# Side-chain swaps in an antibody against Ferp_1096

The target is the UPF0248 protein Ferp_1096, from Archaeoglobales.

Target sequence: MRKYSLRDLINKVIWHPELDRKKLEIRFIDRPEGVSAIRGDEIEEVGHKFVFAHVPIPYHRIVEVRYDGKVIWRKGEKVDLSRI

Starting antibody Fv, numbered sequentially along each chain: VH: DVQLQESGPSLVKPSQTLSLTCSVTGDSISSGAWSWIRKFPGNRLEYMGFVFVEGTTYYNPSLKSRISITRDTSKNQYYLDLNSVTTEDTATYYCANLQNFYWGQGTLVTVSA VL: DIVLTQSPATLSVTPGNSVSLSCRASQSVSTYLHWYQQKSHESPRLLIKYASTLESGIPSRFSGSGSGTDFTLSINSVETEDFGMYFCQQNKGSLQTFGGGTKLEIK

The predicted pose of the binder on its target:
């Protein structure tokens, strides 16, 4: 059984034929103001170390991922691809 | 440094199954979407489908009854099987990861009696 | 299916002149539209990603513009090494599609 990464979860939403990237929301620590969010349709590239939108977002700064308003991952949890 | 390399026969007879292998180095195929694309004579490109995390596949509806994309993560390889080929399947076949814009070198497969 | 229509099919140009290549999508692809060059016997070479972002290592004479359904690849002062096929590709949905291509040839 393979363990999945946060990159795998984000890529599933972006590429899966039954999912809509516009419903993806990535919440991340944004200096100095705490937490910011981007939607999946703002993502340009899901790299090995960063999610790229207007700025690079390191995976370690991502605290929560939501799909269609529902939390599908929080920092500290194992990634579970079956939840989406 | 990511490299993709297609391998397989260059000649296949009509009604047979076209089978190709993509060998990947520099990245794991268990992450991301790994695709097959073909270029026909006349330079038309057709996206064939991908295999994805969990082994989930997506196939171009035009090929759905004939195509199978599988993988072996222990070998870091993924495969194309295209059944019941005709001369219209003659094309250059590419493996690719279009999320990160990686392309293989391409392999010409001719379907001829 | 999102159909990408490229025009013109063939474009003859004298080196030193500038050209524009069109790609039109049958429905909005937002900015998920990418441009490739493909020379004979080579793999596609990414030029522009996400409509307007120049790929690293690509000469600045290449540029892209547009969003939604209408996209343009511009080549300023065409060089002889620029001739070949040019394709647009969209990846908004799982079924990715390519345009029919524009052949750029030396006049």
């Amino acid at each position: 059984m393979r363990k999945y990464s946060l990159r795998d979860l984000i890529n599933k939403v972006i590429w899966h034929p039954e999912l809509d990237r516009k419903k993806l929301e990535i919440r991340f620590i944004d200096r100095p103001e705490g937490v910011s969010a981007i939607r999946g349709d703002e993502i340009e590239e899901v790299g090995h170390k960063f999610v790229f939108a207007h700025v690079p977002i390191p995976y370690h700064r991502i605290v929560e991922v939501r799909y269609d308003g529902k939390v599908i991952w929080r920092k500290g949890e194992k990634v579970d691809l079956s939840r989406i | 440094d990511v490299q993709l390399q297609e391998s397989g026969p260059s000649l296949v007879k009509p009604s047979q199954t076209l089978s190709l292998t993509c060998s990947v180095t520099g990245d794991s195929i268990s992450s991301g979407a790994w695709s097959w694309i073909r270029k026909f004579p006349g330079n038309r490109l057709e996206y064939m489908g991908f295999v994805f995390v969990e082994g989930t596949t997506y196939y171009n509806p035009s090929l759905k009854s004939r195509i199978s994309i599988t993988r072996d993560t222990s070998k870091n390889q993924y495969y194309l099987d295209l059944n019941s080929v005709t001369t219209e399947d003659t094309a250059t076949y590419y493996c690719a990861n279009l999320q990160n814009f990686y392309w293989g070198q391409g392999t010409l497969v001719t379907v001829s009696a | 299916d999102i159909v990408l229509t490229q025009s013109p099919a063939t474009l003859s140009v004298t080196p030193g002149n500038s050209v524009s290549l069109s790609c039109r999508a049958s429905q909005s692809v937002s900015t998920y539209l990418h441009w490739y060059q493909q020379k004979s016997h080579e793999s596609p070479r990414l030029l522009i990603k996400y409509a307007s972002t120049l790929e690293s290592g690509i000469p600045s004479r290449f540029s892209g513009s547009g969003s939604g359904t209408d996209f343009t690849l511009s080549i300023n002062s065409v060089e002889t090494e620029d001739f070949g096929m040019y394709f647009c590709q969209q990846n908004k949905g799982s079924l990715q599609t390519f345009g029919g291509g524009t052949k750029l040839e030396i006049k």

All structures and binding effects here are computed rather than measured, so they may be mistaken.

## 1. VH 52 and 99

The predicted verdict on F to W at VH position 52, with Q to I at VH position 99, is reduced binding. In the starting template, VH F52 rests against target N11, K12 and W15, while VH Q99 hydrogen-bonds to N11 and touches W15. The variant cannot be placed reliably. Extra bulk or the loss of a polar amide could be responsible.

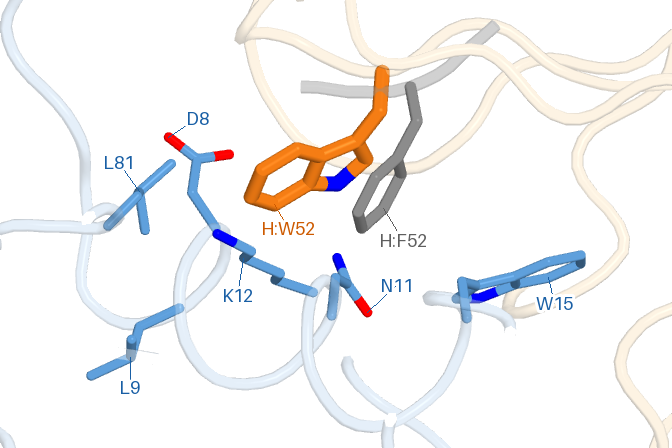
VH F52W near target N11, K12 and W15, with the old side chain gray, the new one orange and target residues blue. These views use one predicted model apiece and draw its polar contacts as dashes; a bond that most other predictions lack is treated as absent in the text.

## 2. VH 98 and VL 94

With L to F at VH position 98 and S to L at VL position 94, binding would probably be compromised. VH L98 has no stable contact, while VL S94 hydrogen-bonds to the target's W15 backbone and touches P17. Both replacements are larger and might crowd their surroundings, but the variant's pose is too uncertain to tell.

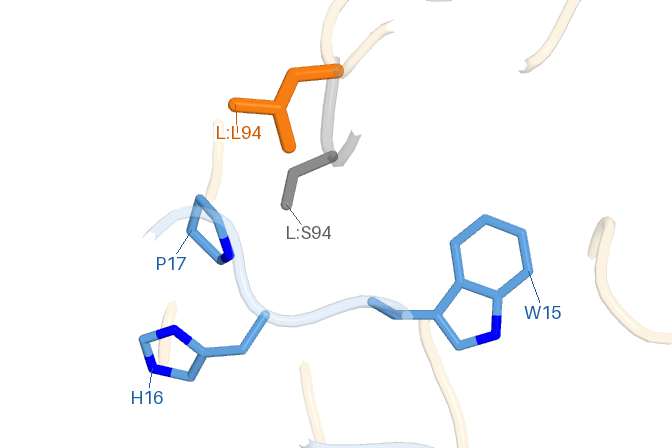
VL S94L beside target W15, H16 and P17.

## 3. VH 31 and 102

Swapping S to R at VH position 31 and Y to G at VH position 102 gives a weaker predicted binder. VH S31 hydrogen-bonds to target D8, and VH Y102 only grazes target H48. No dependable pose emerges. Arginine may clash with target R7, or glycine may loosen CDR-H3.

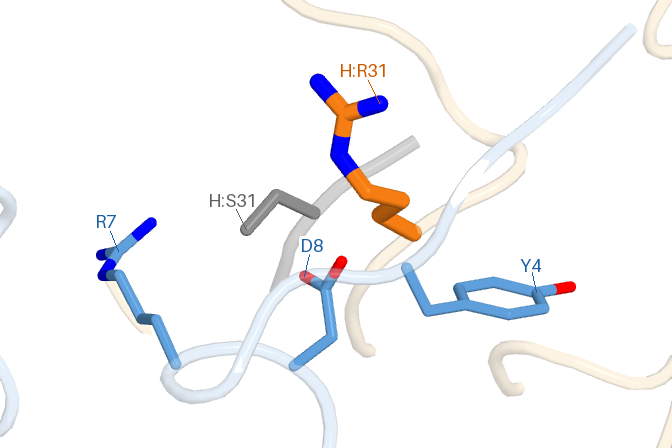
VH S31R near target Y4, R7 and D8.

## 4. VH 54 and VL 50

The variant with E to L at VH position 54 and Y to F at VL position 50 looks worse than the template in the prediction. VH E54 forms a salt bridge with target K12, and VL Y50 hydrogen-bonds to the target's E44 backbone. Both swaps remove polar groups, but the unresolved pose leaves the cause open.

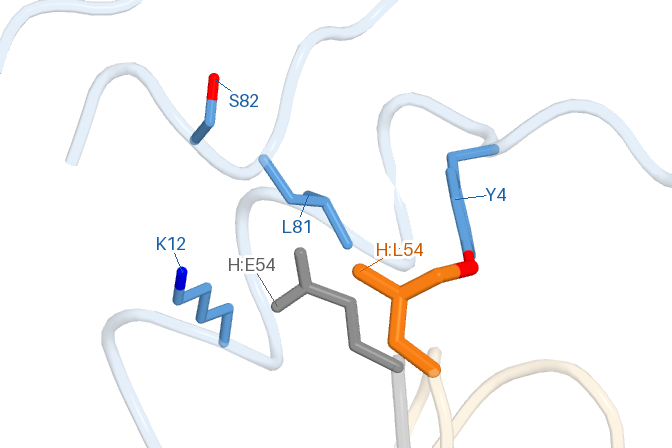
VH E54L near target Y4, K12 and L81.

## 5. VH 100 and VL 31

The predicted verdict on N to H at VH position 100, with T to K at VL position 31, is improved binding. Neither original residue engages the target much. VH H100 now hydrogen-bonds to target R7 and E45, and VL K31 forms a salt bridge with target E44, although VL K49 loses its bridge to E45. Both longer side chains reach polar partners, so either may help. This becomes the template.

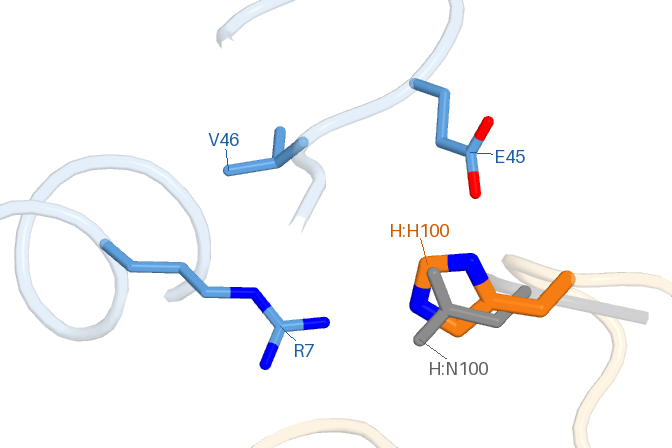
VH N100H near target R7, E45 and V46.

## 6. VH 54

If E to Y at VH position 54 were made, binding would probably be severely compromised. The glutamate lies against target Y4 and L81 and pairs with K12. With tyrosine, no trustworthy pose remains, perhaps because a large, rigid ring fits poorly here.

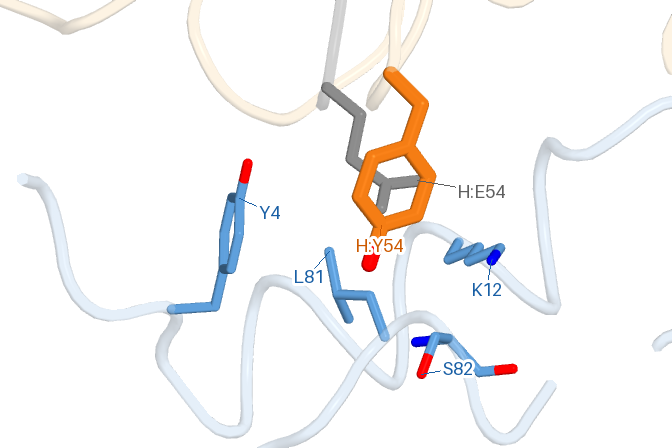
VH E54Y among target Y4, K12 and L81.

## 7. VH 33

The variant with A to I at VH position 33 is predicted to be a much stronger binder. Alanine makes no lasting contact, whereas isoleucine nestles against target N11 and W15, plausibly filling a gap beside the tryptophan ring. Nearby, VH S31 shifts its hydrogen bond from target D8 to R7. This is the new template.

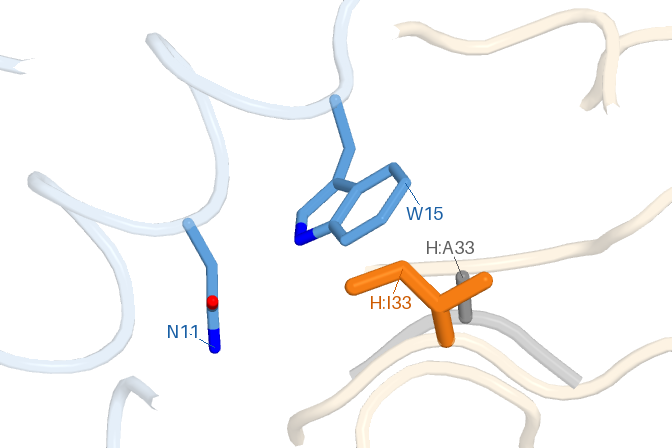
VH A33I beside target N11 and W15.

## 8. VL 32 and 50

With Y to K at VL position 32 and Y to M at VL position 50, the modelled binder looks far worse. VL Y32 lies against target R21 and hydrogen-bonds to it and to the D41 and I43 backbone. Lysine keeps the I43 bond but brings a positive charge near R21, which likely repels it. VL M50 still touches target E44 but loses tyrosine's backbone bond. Either swap could contribute.

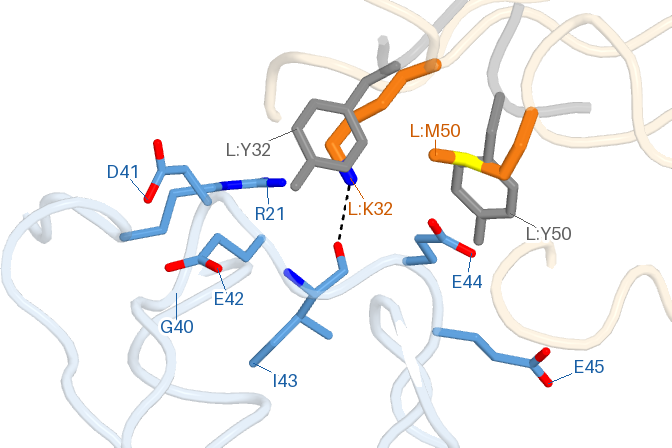
VL Y32K and Y50M near target R21, D41, I43 and E44.

## 9. VH 100 and VL 93

The predicted verdict on H to Q at VH position 100, with G to N at VL position 93, is improved binding. VH Q100 keeps the bond to target R7 but gives up E45, and VL N93, like glycine, merely brushes target W15. Elsewhere, VH F50 gains contact with W15, VH S31 regains target D8, and VH Q99 loses its bond to target N11. These trades do not clearly explain the gain. Both swaps join the template.

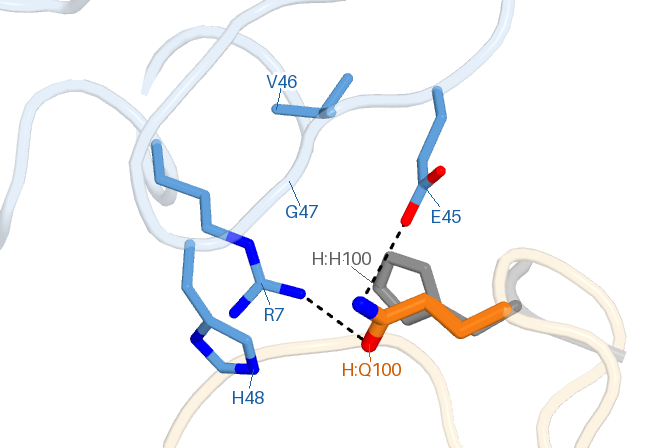
VH H100Q near target R7, E45 and H48.

## 10. VL 32

With Y to F at VL position 32, binding would probably be about the same. Phenylalanine loses the hydrogen bonds to target R21, D41 and I43 but still lies against R21. The ring appears to matter more than the hydroxyl. The template keeps tyrosine.

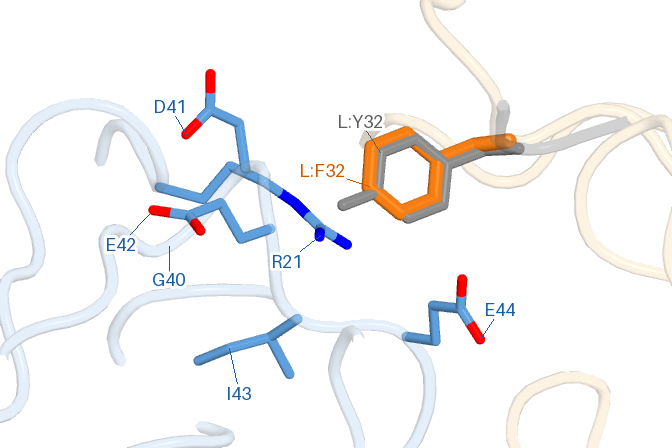
VL Y32F near target R21, D41 and I43.

## 11. VH 52

Swapping F to K at VH position 52 yields a much weaker predicted binder. Phenylalanine sits against target K12, W15 and H16, and the lysine variant finds no convincing pose. It probably suffers from both losing the ring and placing a positive charge near K12.

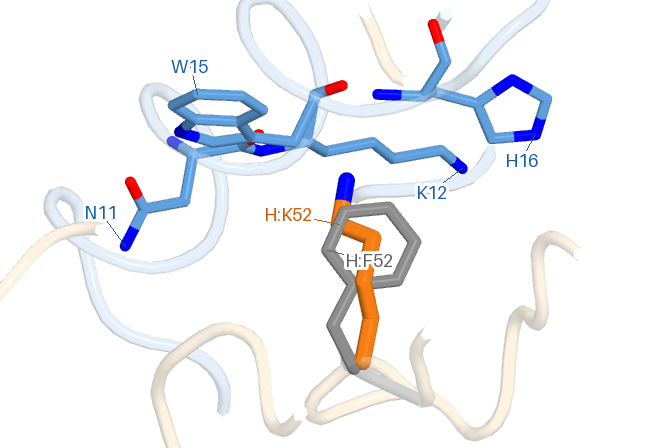
VH F52K laid onto the earlier design's pose, near target K12, W15 and H16.

## 12. VH 30

The variant with S to A at VH position 30 looks neither better nor worse in the prediction. Serine hydrogen-bonds to target R2 through both its side chain and its backbone. Alanine retains the backbone bond, suggesting that the hydroxyl is dispensable. The template is unchanged.

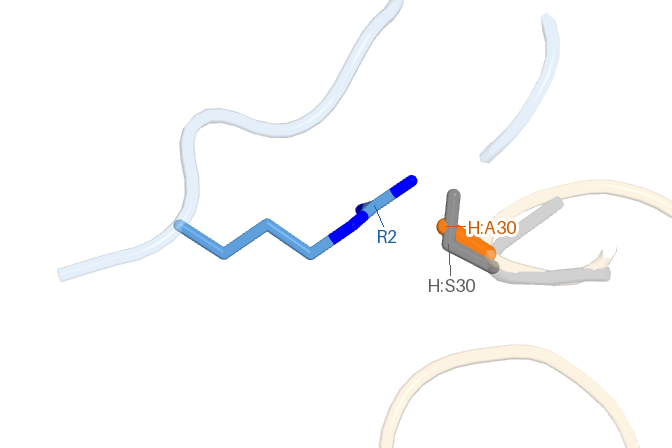
VH S30A beside target R2.

## 13. VH 52 and VL 32

The predicted verdict on F to E at VH position 52, with Y to S at VL position 32, is sharply reduced binding. Despite its opposite charge, VH E52 only skims target K12 and gives up phenylalanine's contacts with W15 and H16. VL S32 loses steady contact with the target, including R21. Removing the rings is the likely cause, though their shares cannot be separated.

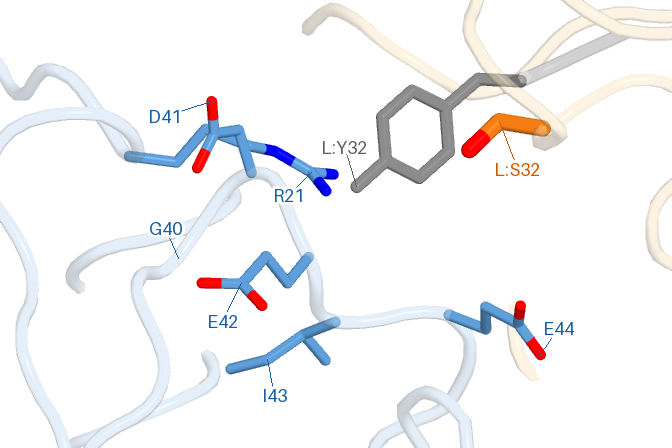
VL Y32S near target R21, D41 and I43.

## 14. VH 54 and VL 31

Given E to L at VH position 54 and K to F at VL position 31, binding would probably change little. The salt bridges to target K12 and E44 disappear, but VH L54 still touches target Y4 and L81, and VL F31 spreads over target E42, I43 and E44. Nonpolar contact may compensate, or the swaps may offset each other. Neither is kept.

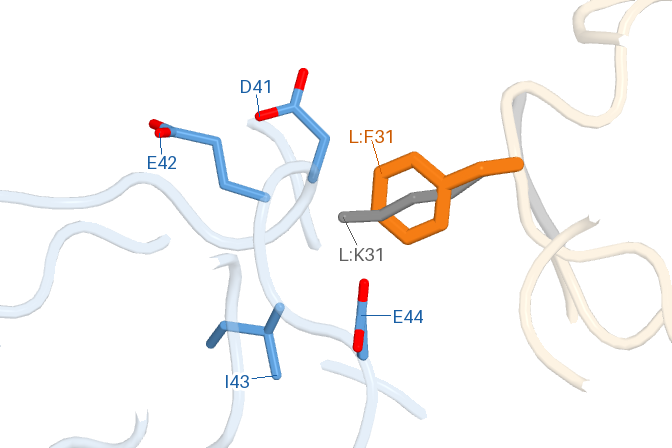
VL K31F beside target E42, I43 and E44.

## 15. VL 94

The variant with S to A at VL position 94 is predicted to be neither stronger nor weaker. Alanine gives up the bond to the target's W15 backbone and the contact with P17, so these seem to add little. Serine stays in the template.

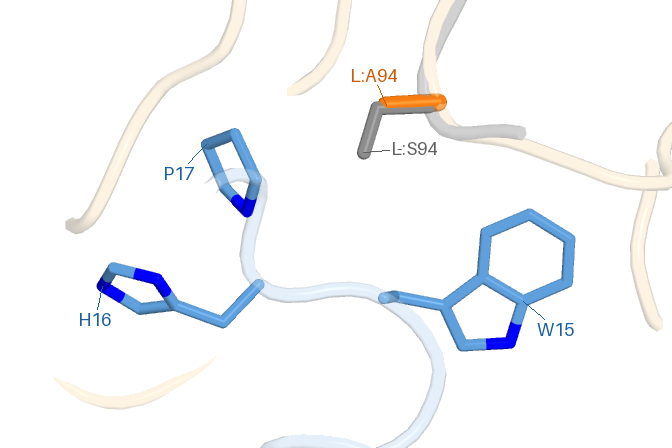
VL S94A near target W15, H16 and P17.

## 16. VH 99 and VL 91

With Q to L at VH position 99 and N to I at VL position 91, the computed binder looks far worse. Both original amides rest against target W15. VL I91 still does, but VH L99 makes only glancing contact. The hydrogen bonds from VH D27 to target H48 and VH Q100 to target R7 also vanish, though Q100 picks up H48. The branched side chains may disturb the fit around W15.

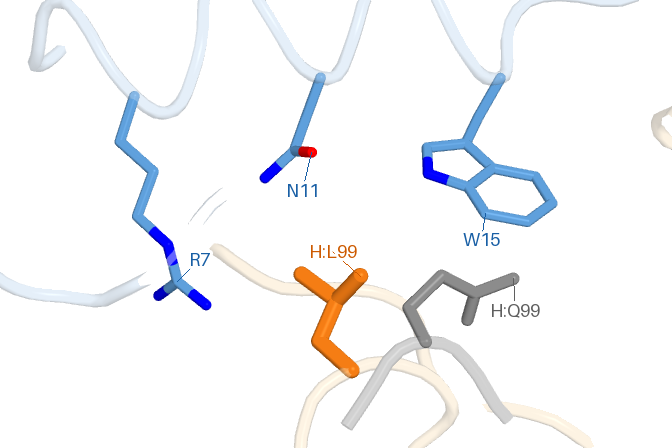
VH Q99L near target R7, N11 and W15.

## What this target wants

The best design is variant 9, predicted to bind far better than the start. It carries A to I at VH position 33, N to Q at VH position 100, T to K at VL position 31 and G to N at VL position 93.

Final sequence: VH: DVQLQESGPSLVKPSQTLSLTCSVTGDSISSGIWSWIRKFPGNRLEYMGFVFVEGTTYYNPSLKSRISITRDTSKNQYYLDLNSVTTEDTATYYCANLQQFYWGQGTLVTVSA VL: DIVLTQSPATLSVTPGNSVSLSCRASQSVSKYLHWYQQKSHESPRLLIKYASTLESGIPSRFSGSGSGTDFTLSINSVETEDFGMYFCQQNKNSLQTFGGGTKLEIK

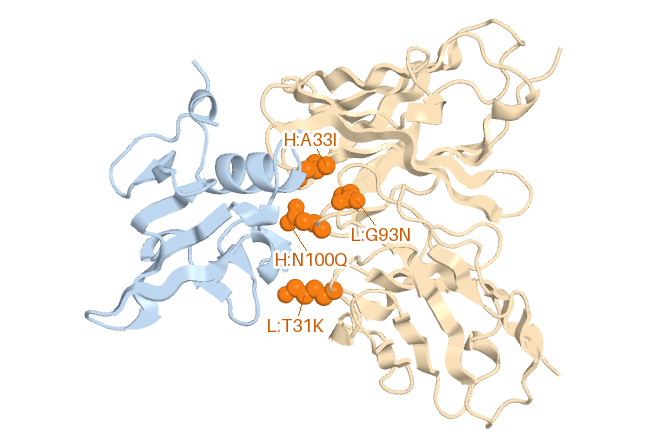
The final complex, with the target pale blue, the binder pale orange and side chains that differ from the start as orange spheres.

The predictions favor a close fit around target W15, with isoleucine at VH 33, the clearest single gain, and phenylalanine at VH 52. They also favor keeping the amides at VH 99 and VL 91, though these were only changed alongside other positions.

Beyond that core, the preferred design has an aromatic ring at VL 32 against target R21, a polar side chain at VH 100 reaching target R7, and tyrosine at VL 50 by target E44. Lysine at VL 31 and glutamate at VH 54 suit their oppositely charged partners, yet phenylalanine and leucine, respectively, are tolerated together. The hydroxyls at VH 30, VL 32 and VL 94 each appear optional.

The predictions argue against charged residues at VH 52, tyrosine at VH 54 and, less directly, losing the ring at VL 32.